Scientist: What surface does the binder cover?

Colleague: A mostly helical patch of a guanylate cyclase domain-containing protein from Hyphomicrobiales, where hydrophobic side chains lie among charged ones, with a loop at one edge. The structures and binding effects here, however plausible, are computed rather than measured.

Scientist: The target sequence is MTRKIAAIMAADVFAYSRHIAENEEETLSILATSRKIFDELIDRHGGRIFNTAGDSVMTEFGSAVDAMRAAVDIQEALRSRNLAHLPGRCLQFRIGITVADVVEHEGDLLGDGVNLAARLEGLADPGGICISRWVHDAVVNKVSVAFRDIGEREVKNIPTPVHAYIVDWSDL

The starting binder, a 66-residue minibinder with two helices, is SIYEEILKILKANIEKAFKEAKKLFDEMDSNPDGDVDKWYEVFRDYKRNKRLYKRVAKEYKEALAQ

Modelled complex:
């Protein structure tokens, strides 16, 4: 087992259960194409997917900057795909990013920071990115996207409120 | 103006890249072996032209305001 500091990115599909209930075969097909794009962009930014479950993907990066750039590219690519298709055939991912001290065990990552990434993802709008203050402070002068401070938010099963930011897409 | 000429070129590039991206998305939806590397090249071009268009458009508005 190895301890390290990693950038953790959590992503899932907004309202996935509803999409499956409406048309399972089409939803799984769209998810497969979306994941092909998602996985390619993660790889090109040096990320490693360490856990998947259905529509959920957990990724580590060596830096907050790499995670942020991957997340922005992913959302732009998926938005472009959605514009090329009928509205009822669009899936929207939510993305959360934090930096955390984690334990690596047999390819998996363990720690409260993994849970925090998932909670930040839950604060993101569909097609959006929500990041911790730690990620924001590490990237704000290194990436060309704008952010909006959403203040401290209480999140499920995390006793201390989390100070978070969302990406402001108006410049993209 | 030079701004208007650049914006026209960038808009044409964006439209061309978007049409190609749509074709590649359709291929990936219907064929598991769809060429993701080719898609990535087109996506980078599309994204670059969109960002340049926004930047040039902003500069044009600022120039007109002076």
């Amino acid at each position: 087992m190895t301890r390290k500091i990693a950038a953790i990115m959590a992503a899932d599909v907004f309202a996935y259960s509803r999409h499956i209930a409406e048309n399972e075969e089409e939803t799984l097909s769209i998810l497969a194409t979306s994941r092909k794009i998602f996985d390619e962009l993660i790889d090109r930014h040096g990320g490693r997917i360490f856990n998947t479950a259905g529509d959920s993907v957990m990724t580590e990066f060596g830096s907050a900057v790499d995670a942020m750039r991957a997340a922005v590219d992913i959302q732009e690519a998926l938005r472009s795909r959605n514009l090329a298709h009928l509205p009822g055939r669009c899936l929207q991912f939510r993305i959360g990013i934090t930096v955390a001290d984690v334990v690596e065990h047999e390819g998996d990552l363990l720690g409260d920071g993994v849970n925090l990434a998932a909670r930040l993802e839950g604060l993101a709008d569909p097609g959006g990115i929500c990041i911790s203050r730690w990620v924001h402070d590490a990237v704000v002068n290194k990436v060309s996207v704008a952010f909006r401070d959403i203040g401290e938010r209480e999140v499920k099963n995390i006793p201390t409120p989390v100070h978070a930011y969302i990406v402001d897409w108006s410049d993209l | 103006s030079i701004y208007e000429e650049i914006l026209k070129i960038l808009k044409a590039n964006i439209e061309k890249a978007f049409k190609e991206a749509k074709k590649l998305f359709d291929e990936m939806d219907s064929n598991p072996d769809g060429d993701v590397d080719k898609w990535y090249e087109v996506f980078r071009d599309y994204k670059r032209n969109k960002r340049l268009y926004k930047r040039v458009a902003k500069e044009y508005k600022e120039a007109l305001a002076q």

Binder Y40, in the second helix, rests on target L41 and R44, while binder Y46 has no lasting contact. How does Y40->Q/Y46->L look for binding?

Colleague: Poor; predicted binding deteriorates sharply, and no reliable bound arrangement emerges. Glutamine lacks the broad ring that covers target L41, a possible cause, though the two replacements cannot be separated. The starting design stays the reference.

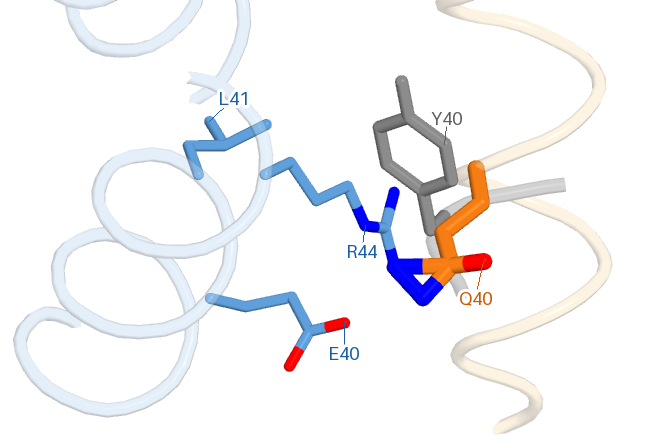
Y40->Q beside target E40, L41 and R44, with the old side chain gray, the new one orange and the target's residues blue. Each close-up shows one of several predicted models, with close polar atoms joined by dashes; some don't hold up in repeat predictions, and the text doesn't count them.

Scientist: Binder F43 lies against target E76 and A77, and binder K54 touches target D171 and L172, hydrogen-bonding to their backbone. What is expected of F43->L/K54->I?

Colleague: Binding is likely far weaker than the reference, with no dependable placement. Leucine offers less surface than phenylalanine, and isoleucine's side chain cannot hydrogen-bond, so either could contribute.

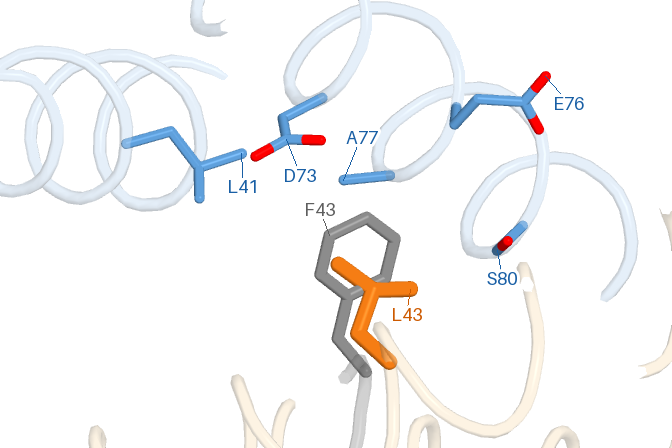
F43->L near target L41, D73, E76, A77 and S80.

Scientist: In the first helix, binder F25 touches target I37, S80 and R81, and binder M28 touches target K36. Does F25->Y/M28->W bind more tightly?

Colleague: Yes, it is predicted to, and it becomes the reference. Y25 keeps target I37 and R81 while hydrogen-bonding to R81 and the T33 backbone. W28 spreads across target K36, I37 and E40. Binder D29 also switches its salt bridge from target R81 to K36. Large rings with polar groups seem suited to this partly greasy, partly polar patch, though the credit belongs to the pair.

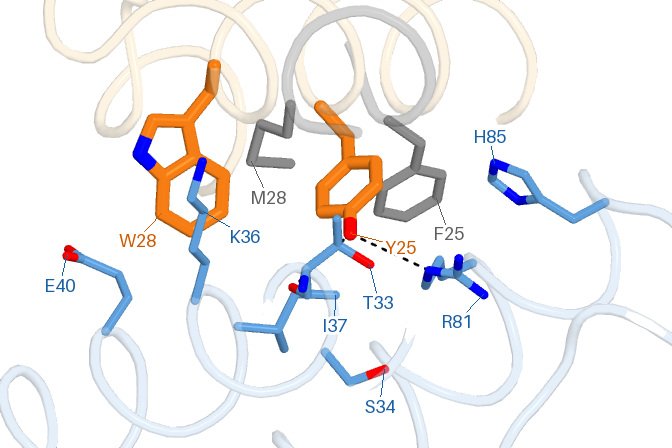
F25->Y/M28->W with target T33, K36, I37, E40 and R81.

Scientist: Binder D37 forms a salt bridge with target R44 but sits near the like charge of target E40. How does D37->R look?

Colleague: Poor; modelled binding falls steeply, leaving no trustworthy pose. Reversing the charge presumably turns attraction to target R44 into repulsion, which any pairing with E40 fails to offset.

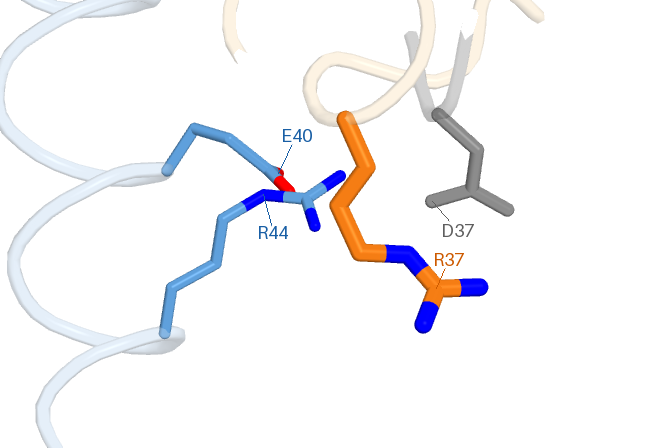
D37->R laid onto the reference pose beside target E40 and R44.

Scientist: Binder F18 touches target L83 and A84. Binder Y40 now adds a hydrogen bond to target D73, and binder K47 forms salt bridges with target D73 and E76. What is the forecast for F18->Y/Y40->V/K47->H?

Colleague: Likely severely impaired, with no convincing complex. Valine gives up the ring and hydroxyl, and histidine is shorter than lysine and mostly uncharged, but no single replacement can be blamed.

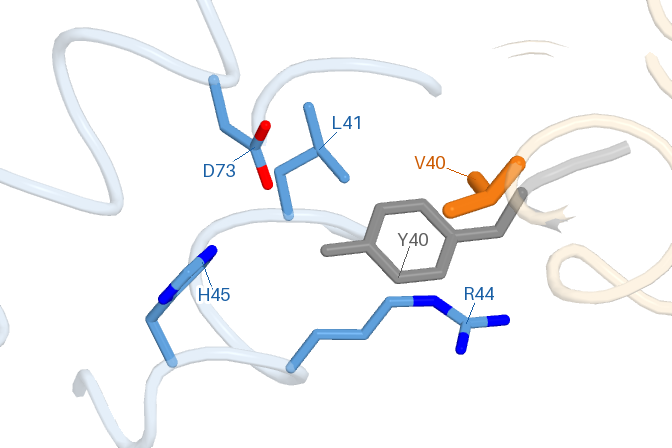
Y40->V laid onto the reference pose near target L41, R44 and D73.

Scientist: Binder D37 pairs with target R44, binder F43 covers target E76 and A77, and binder Y46 grazes target S80. Is D37->Y/F43->I/Y46->F a tighter binder?

Colleague: No; predicted binding is much weaker, and its placement is uncertain. The mutant removes both an acid and a well-packed ring, either of which may matter.

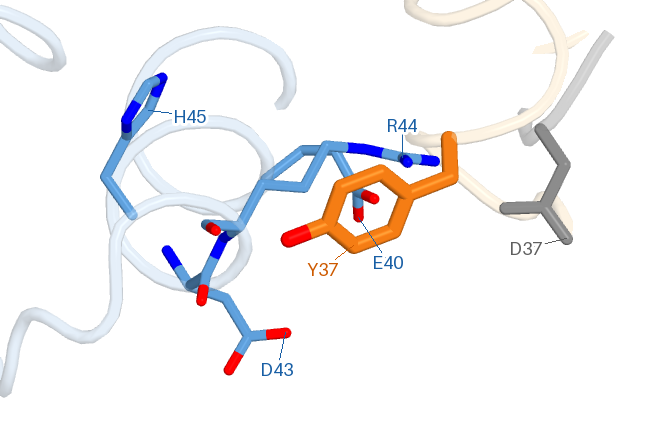
D37->Y laid onto the reference pose near target E40, D43, R44 and H45.

Scientist: Binder F18 rests on target L83 and A84, binder Y25 engages target T33, I37 and R81, and binder R51 has no stable partner. How does F18->Y/Y25->H/R51->Y look?

Colleague: Poor; expected binding drops heavily, and no credible pose remains. Histidine may be too short to reproduce tyrosine's packing and hydrogen bonds, although the other replacements cloud that reading.

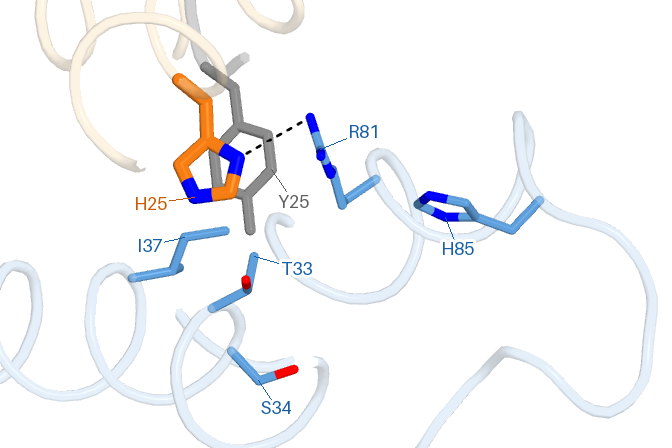
Y25->H among target T33, S34, I37, R81 and H85.

Scientist: Binder E15 makes no steady contact, binder D37 pairs with target R44, and binder K47 with target D73 and E76. What is expected of E15->K/D37->K/K47->R?

Colleague: Likely impaired relative to the reference, and the binder shifts. K15 stays unengaged, while K37 lies against the like-charged target R44. R47 reaches target S80 and L83 but approaches another positive residue, R79. Trading salt bridges for repulsions plausibly explains the decline.

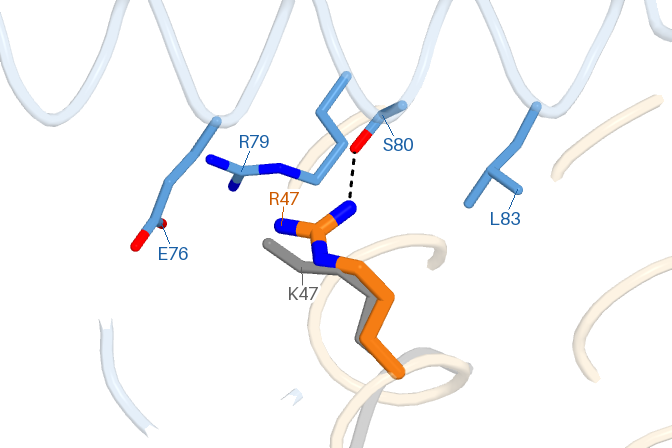
K47->R near target E76, R79, S80 and L83, with the old binder laid onto the new pose.

Scientist: Binder D33, in the connecting loop, has no regular contact with the target. Does D33->E bind more tightly?

Colleague: No, predicted binding is essentially unchanged. E33 keeps the charge and also finds no partner. Binder W39 loses touch with target I37 at no evident cost, and the reference stays.

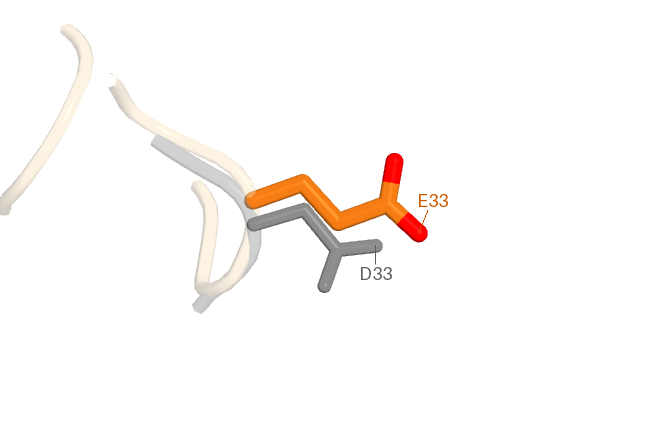
D33->E, with no target residue close enough to draw.

Scientist: Binder Y25 lies on target I37 and R81, hydrogen-bonding to R81 and the T33 backbone, while binder R51 is unengaged. How does Y25->T/R51->K look?

Colleague: Poor; computed binding deteriorates greatly. T25 only brushes those target residues, and K51 finds no partner. Threonine probably leaves the ring's space unfilled, despite its own hydroxyl.

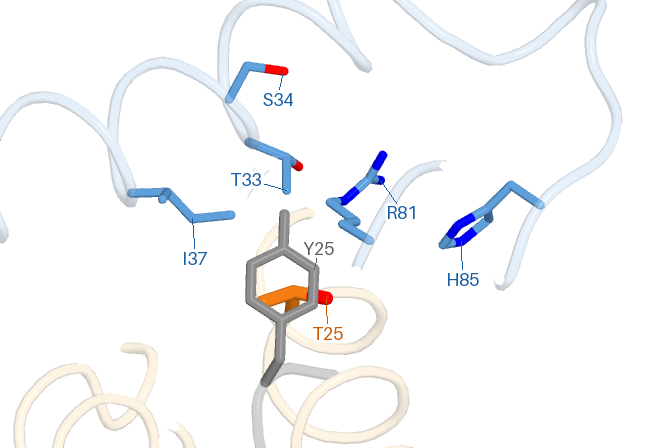
Y25->T among target T33, S34, I37, R81 and H85.

Scientist: Binder K50, in the second helix, has no persistent target contact. What is the forecast for K50->V?

Colleague: Likely improved, so it becomes the reference. V50 makes no steady contact either. Binder D26 gains a hydrogen bond to target H85, but the contacts do not explain how this distant replacement helps.

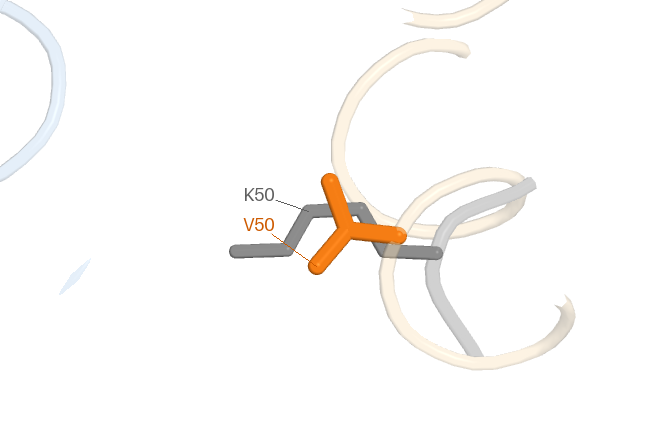
K50->V, with no target residue close enough to draw.

Scientist: Binder D29 hydrogen-bonds to target T33 and has both a backbone hydrogen bond and a salt bridge with target K36. Binder Y46 skims target S80. Does D29->Q/Y46->L bind more tightly?

Colleague: No; modelled binding is far weaker. Q29 merely leans on target T33, and L46 still hardly reaches S80. The lost polar bonds are the visible suspect, though Y46->L may contribute.

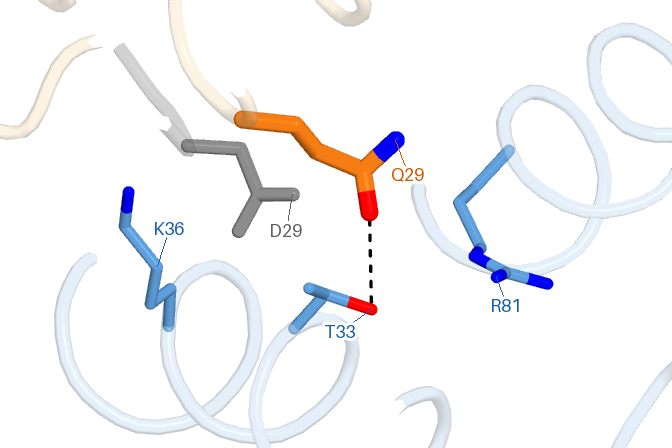
D29->Q beside target T33, K36 and R81.

Scientist: Binder F18 touches target L83 and A84, binder K22 touches target A84 and H85, and binder Y40 contacts target L41, R44 and D73. How does F18->Y/K22->R/Y40->I look?

Colleague: Poor; predicted binding collapses, with no settled pose. Isoleucine cannot supply tyrosine's flat face or hydroxyl, and the other replacements add bulk near target A84. The cause is unresolved.

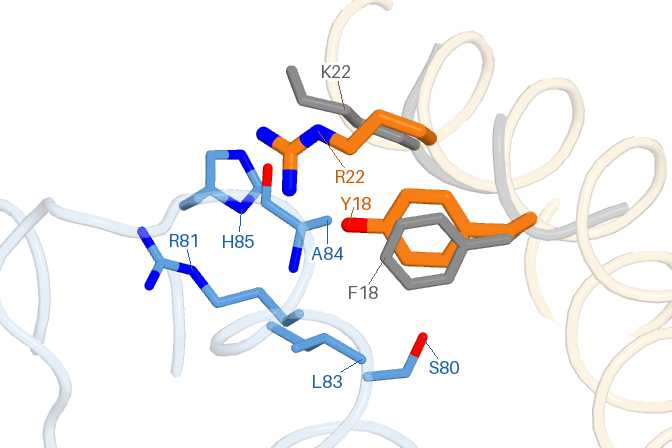
K22->R/F18->Y laid onto the reference pose near target S80, R81, L83, A84 and H85.

Scientist: Binder E15 is unengaged, binder V36 touches target E40, and binder Y40 lies on target L41 and R44 while hydrogen-bonding to D73. What is expected of E15->K/V36->I/Y40->F?

Colleague: Likely much impaired, again without a reliable complex. Phenylalanine keeps the ring, so the missing hydroxyl may matter, but the larger I36 or the charge reversal at 15 could also be responsible.

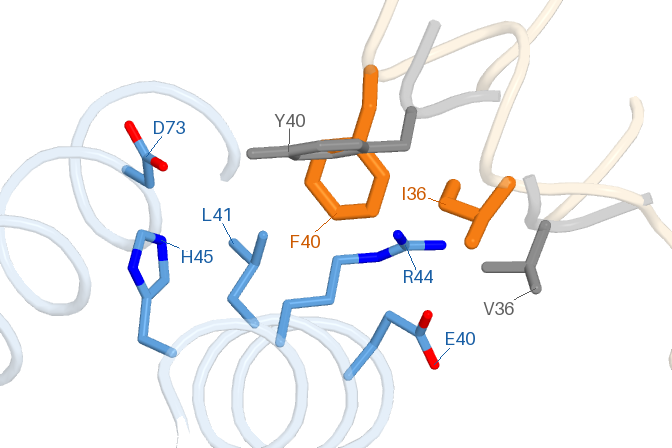
Y40->F/V36->I near target E40, L41, R44, H45 and D73.

Scientist: The binder's A12 and its own R44 have no steady target contacts, and its F18 rests on target L83 and A84. Does A12->G/F18->L/R44->L bind more tightly?

Colleague: Yes, in the prediction, and it becomes the reference. L18 lies on target S80 and L83, while G12 and L44 remain unengaged. Binder Y25 now hydrogen-bonds to target S80 and the A77 backbone. The smaller leucine may let the helix settle differently, though its effect is not isolated.

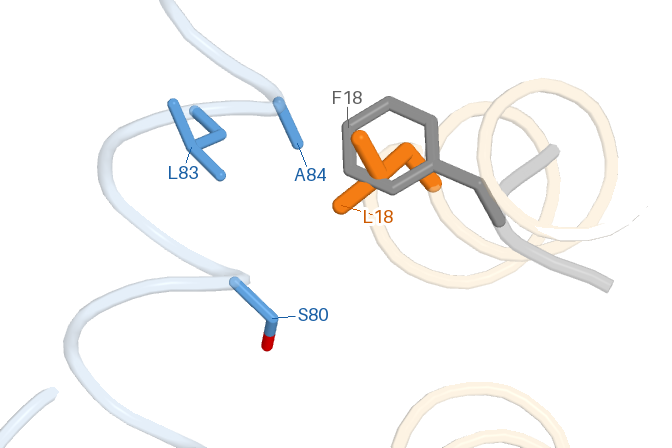
F18->L beside target S80, L83 and A84.

Scientist: Binder W28 covers target T33, K36 and I37, binder V36 touches target E40, and binder R51 now forms a salt bridge with target E76. How does W28->M/V36->D/R51->K look?

Colleague: Poor; expected binding deteriorates greatly. M28 keeps target T33 and K36 but loses I37, and neither D36 nor K51 holds a contact. Reduced packing, an acid placed near target E40 and the lost salt bridge could all contribute.

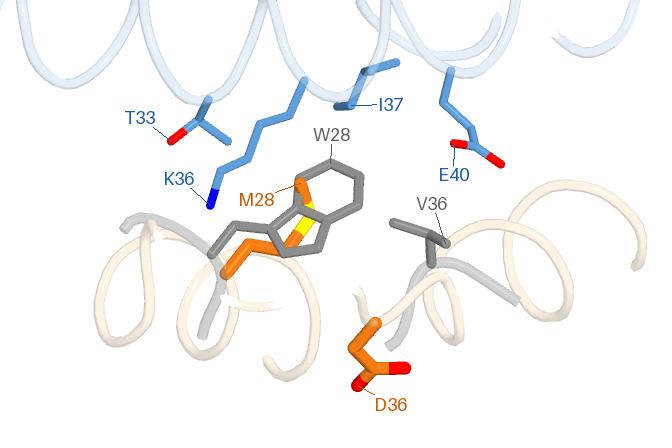
W28->M/V36->D near target T33, K36, I37 and E40.

Scientist: Binder V36 touches target E40, and binder K47 pairs with target D73 while lying against E76. What is the forecast for V36->A/K47->L?

Colleague: Likely far weaker than the reference. A36 and L47 still touch target E40 and E76, respectively, but the D73 salt bridge disappears, as does binder R51's with E76. This acidic patch seems to need positive partners, though the smaller alanine may also cost something.

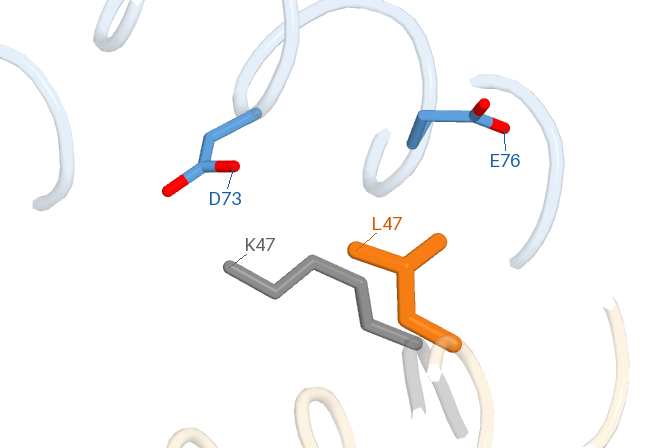
K47->L beside target D73 and E76.

Scientist: Which design is best overall?

Colleague: The one carrying A12->G/F18->L/F25->Y/M28->W/R44->L/K50->V. It is predicted to bind far better than the start, with a confidently modelled interface.

Its sequence is SIYEEILKILKGNIEKALKEAKKLYDEWDSNPDGDVDKWYEVFLDYKRNVRLYKRVAKEYKEALAQ

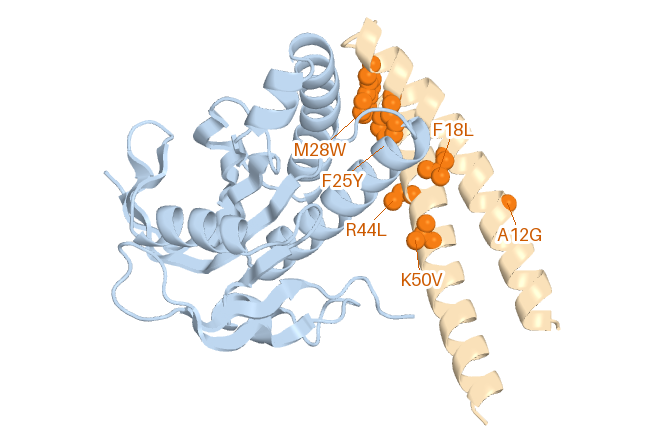
The final complex, with the target pale blue, the binder pale orange and side chains that differ from the start as orange spheres.

Scientist: What does this target want from a binder?

Colleague: The predictions favor an aromatic center. Binder Y25 and W28 cover the area around target T33 and I37, with Y25 also hydrogen-bonding, while binder W39, Y40 and F43 enclose target L41. At the margins, leucine at binder 18 fits against target L83, and valine at 36 against target E40.

Around that center they favor complementary polar groups: binder D37 for target R44, binder D29 and D26 for target T33 and H85, binder K47 and R51 for target D73 and E76, and binder K58 for target D171. Valine is favored over lysine at binder 50, for unclear reasons.

The predictions argue against a positive charge at binder 37, the clearest single lesson. They also disfavor shrinking the central rings, dropping Y40's hydroxyl, or replacing D29 or K47, though that evidence comes from mutants with several replacements at once.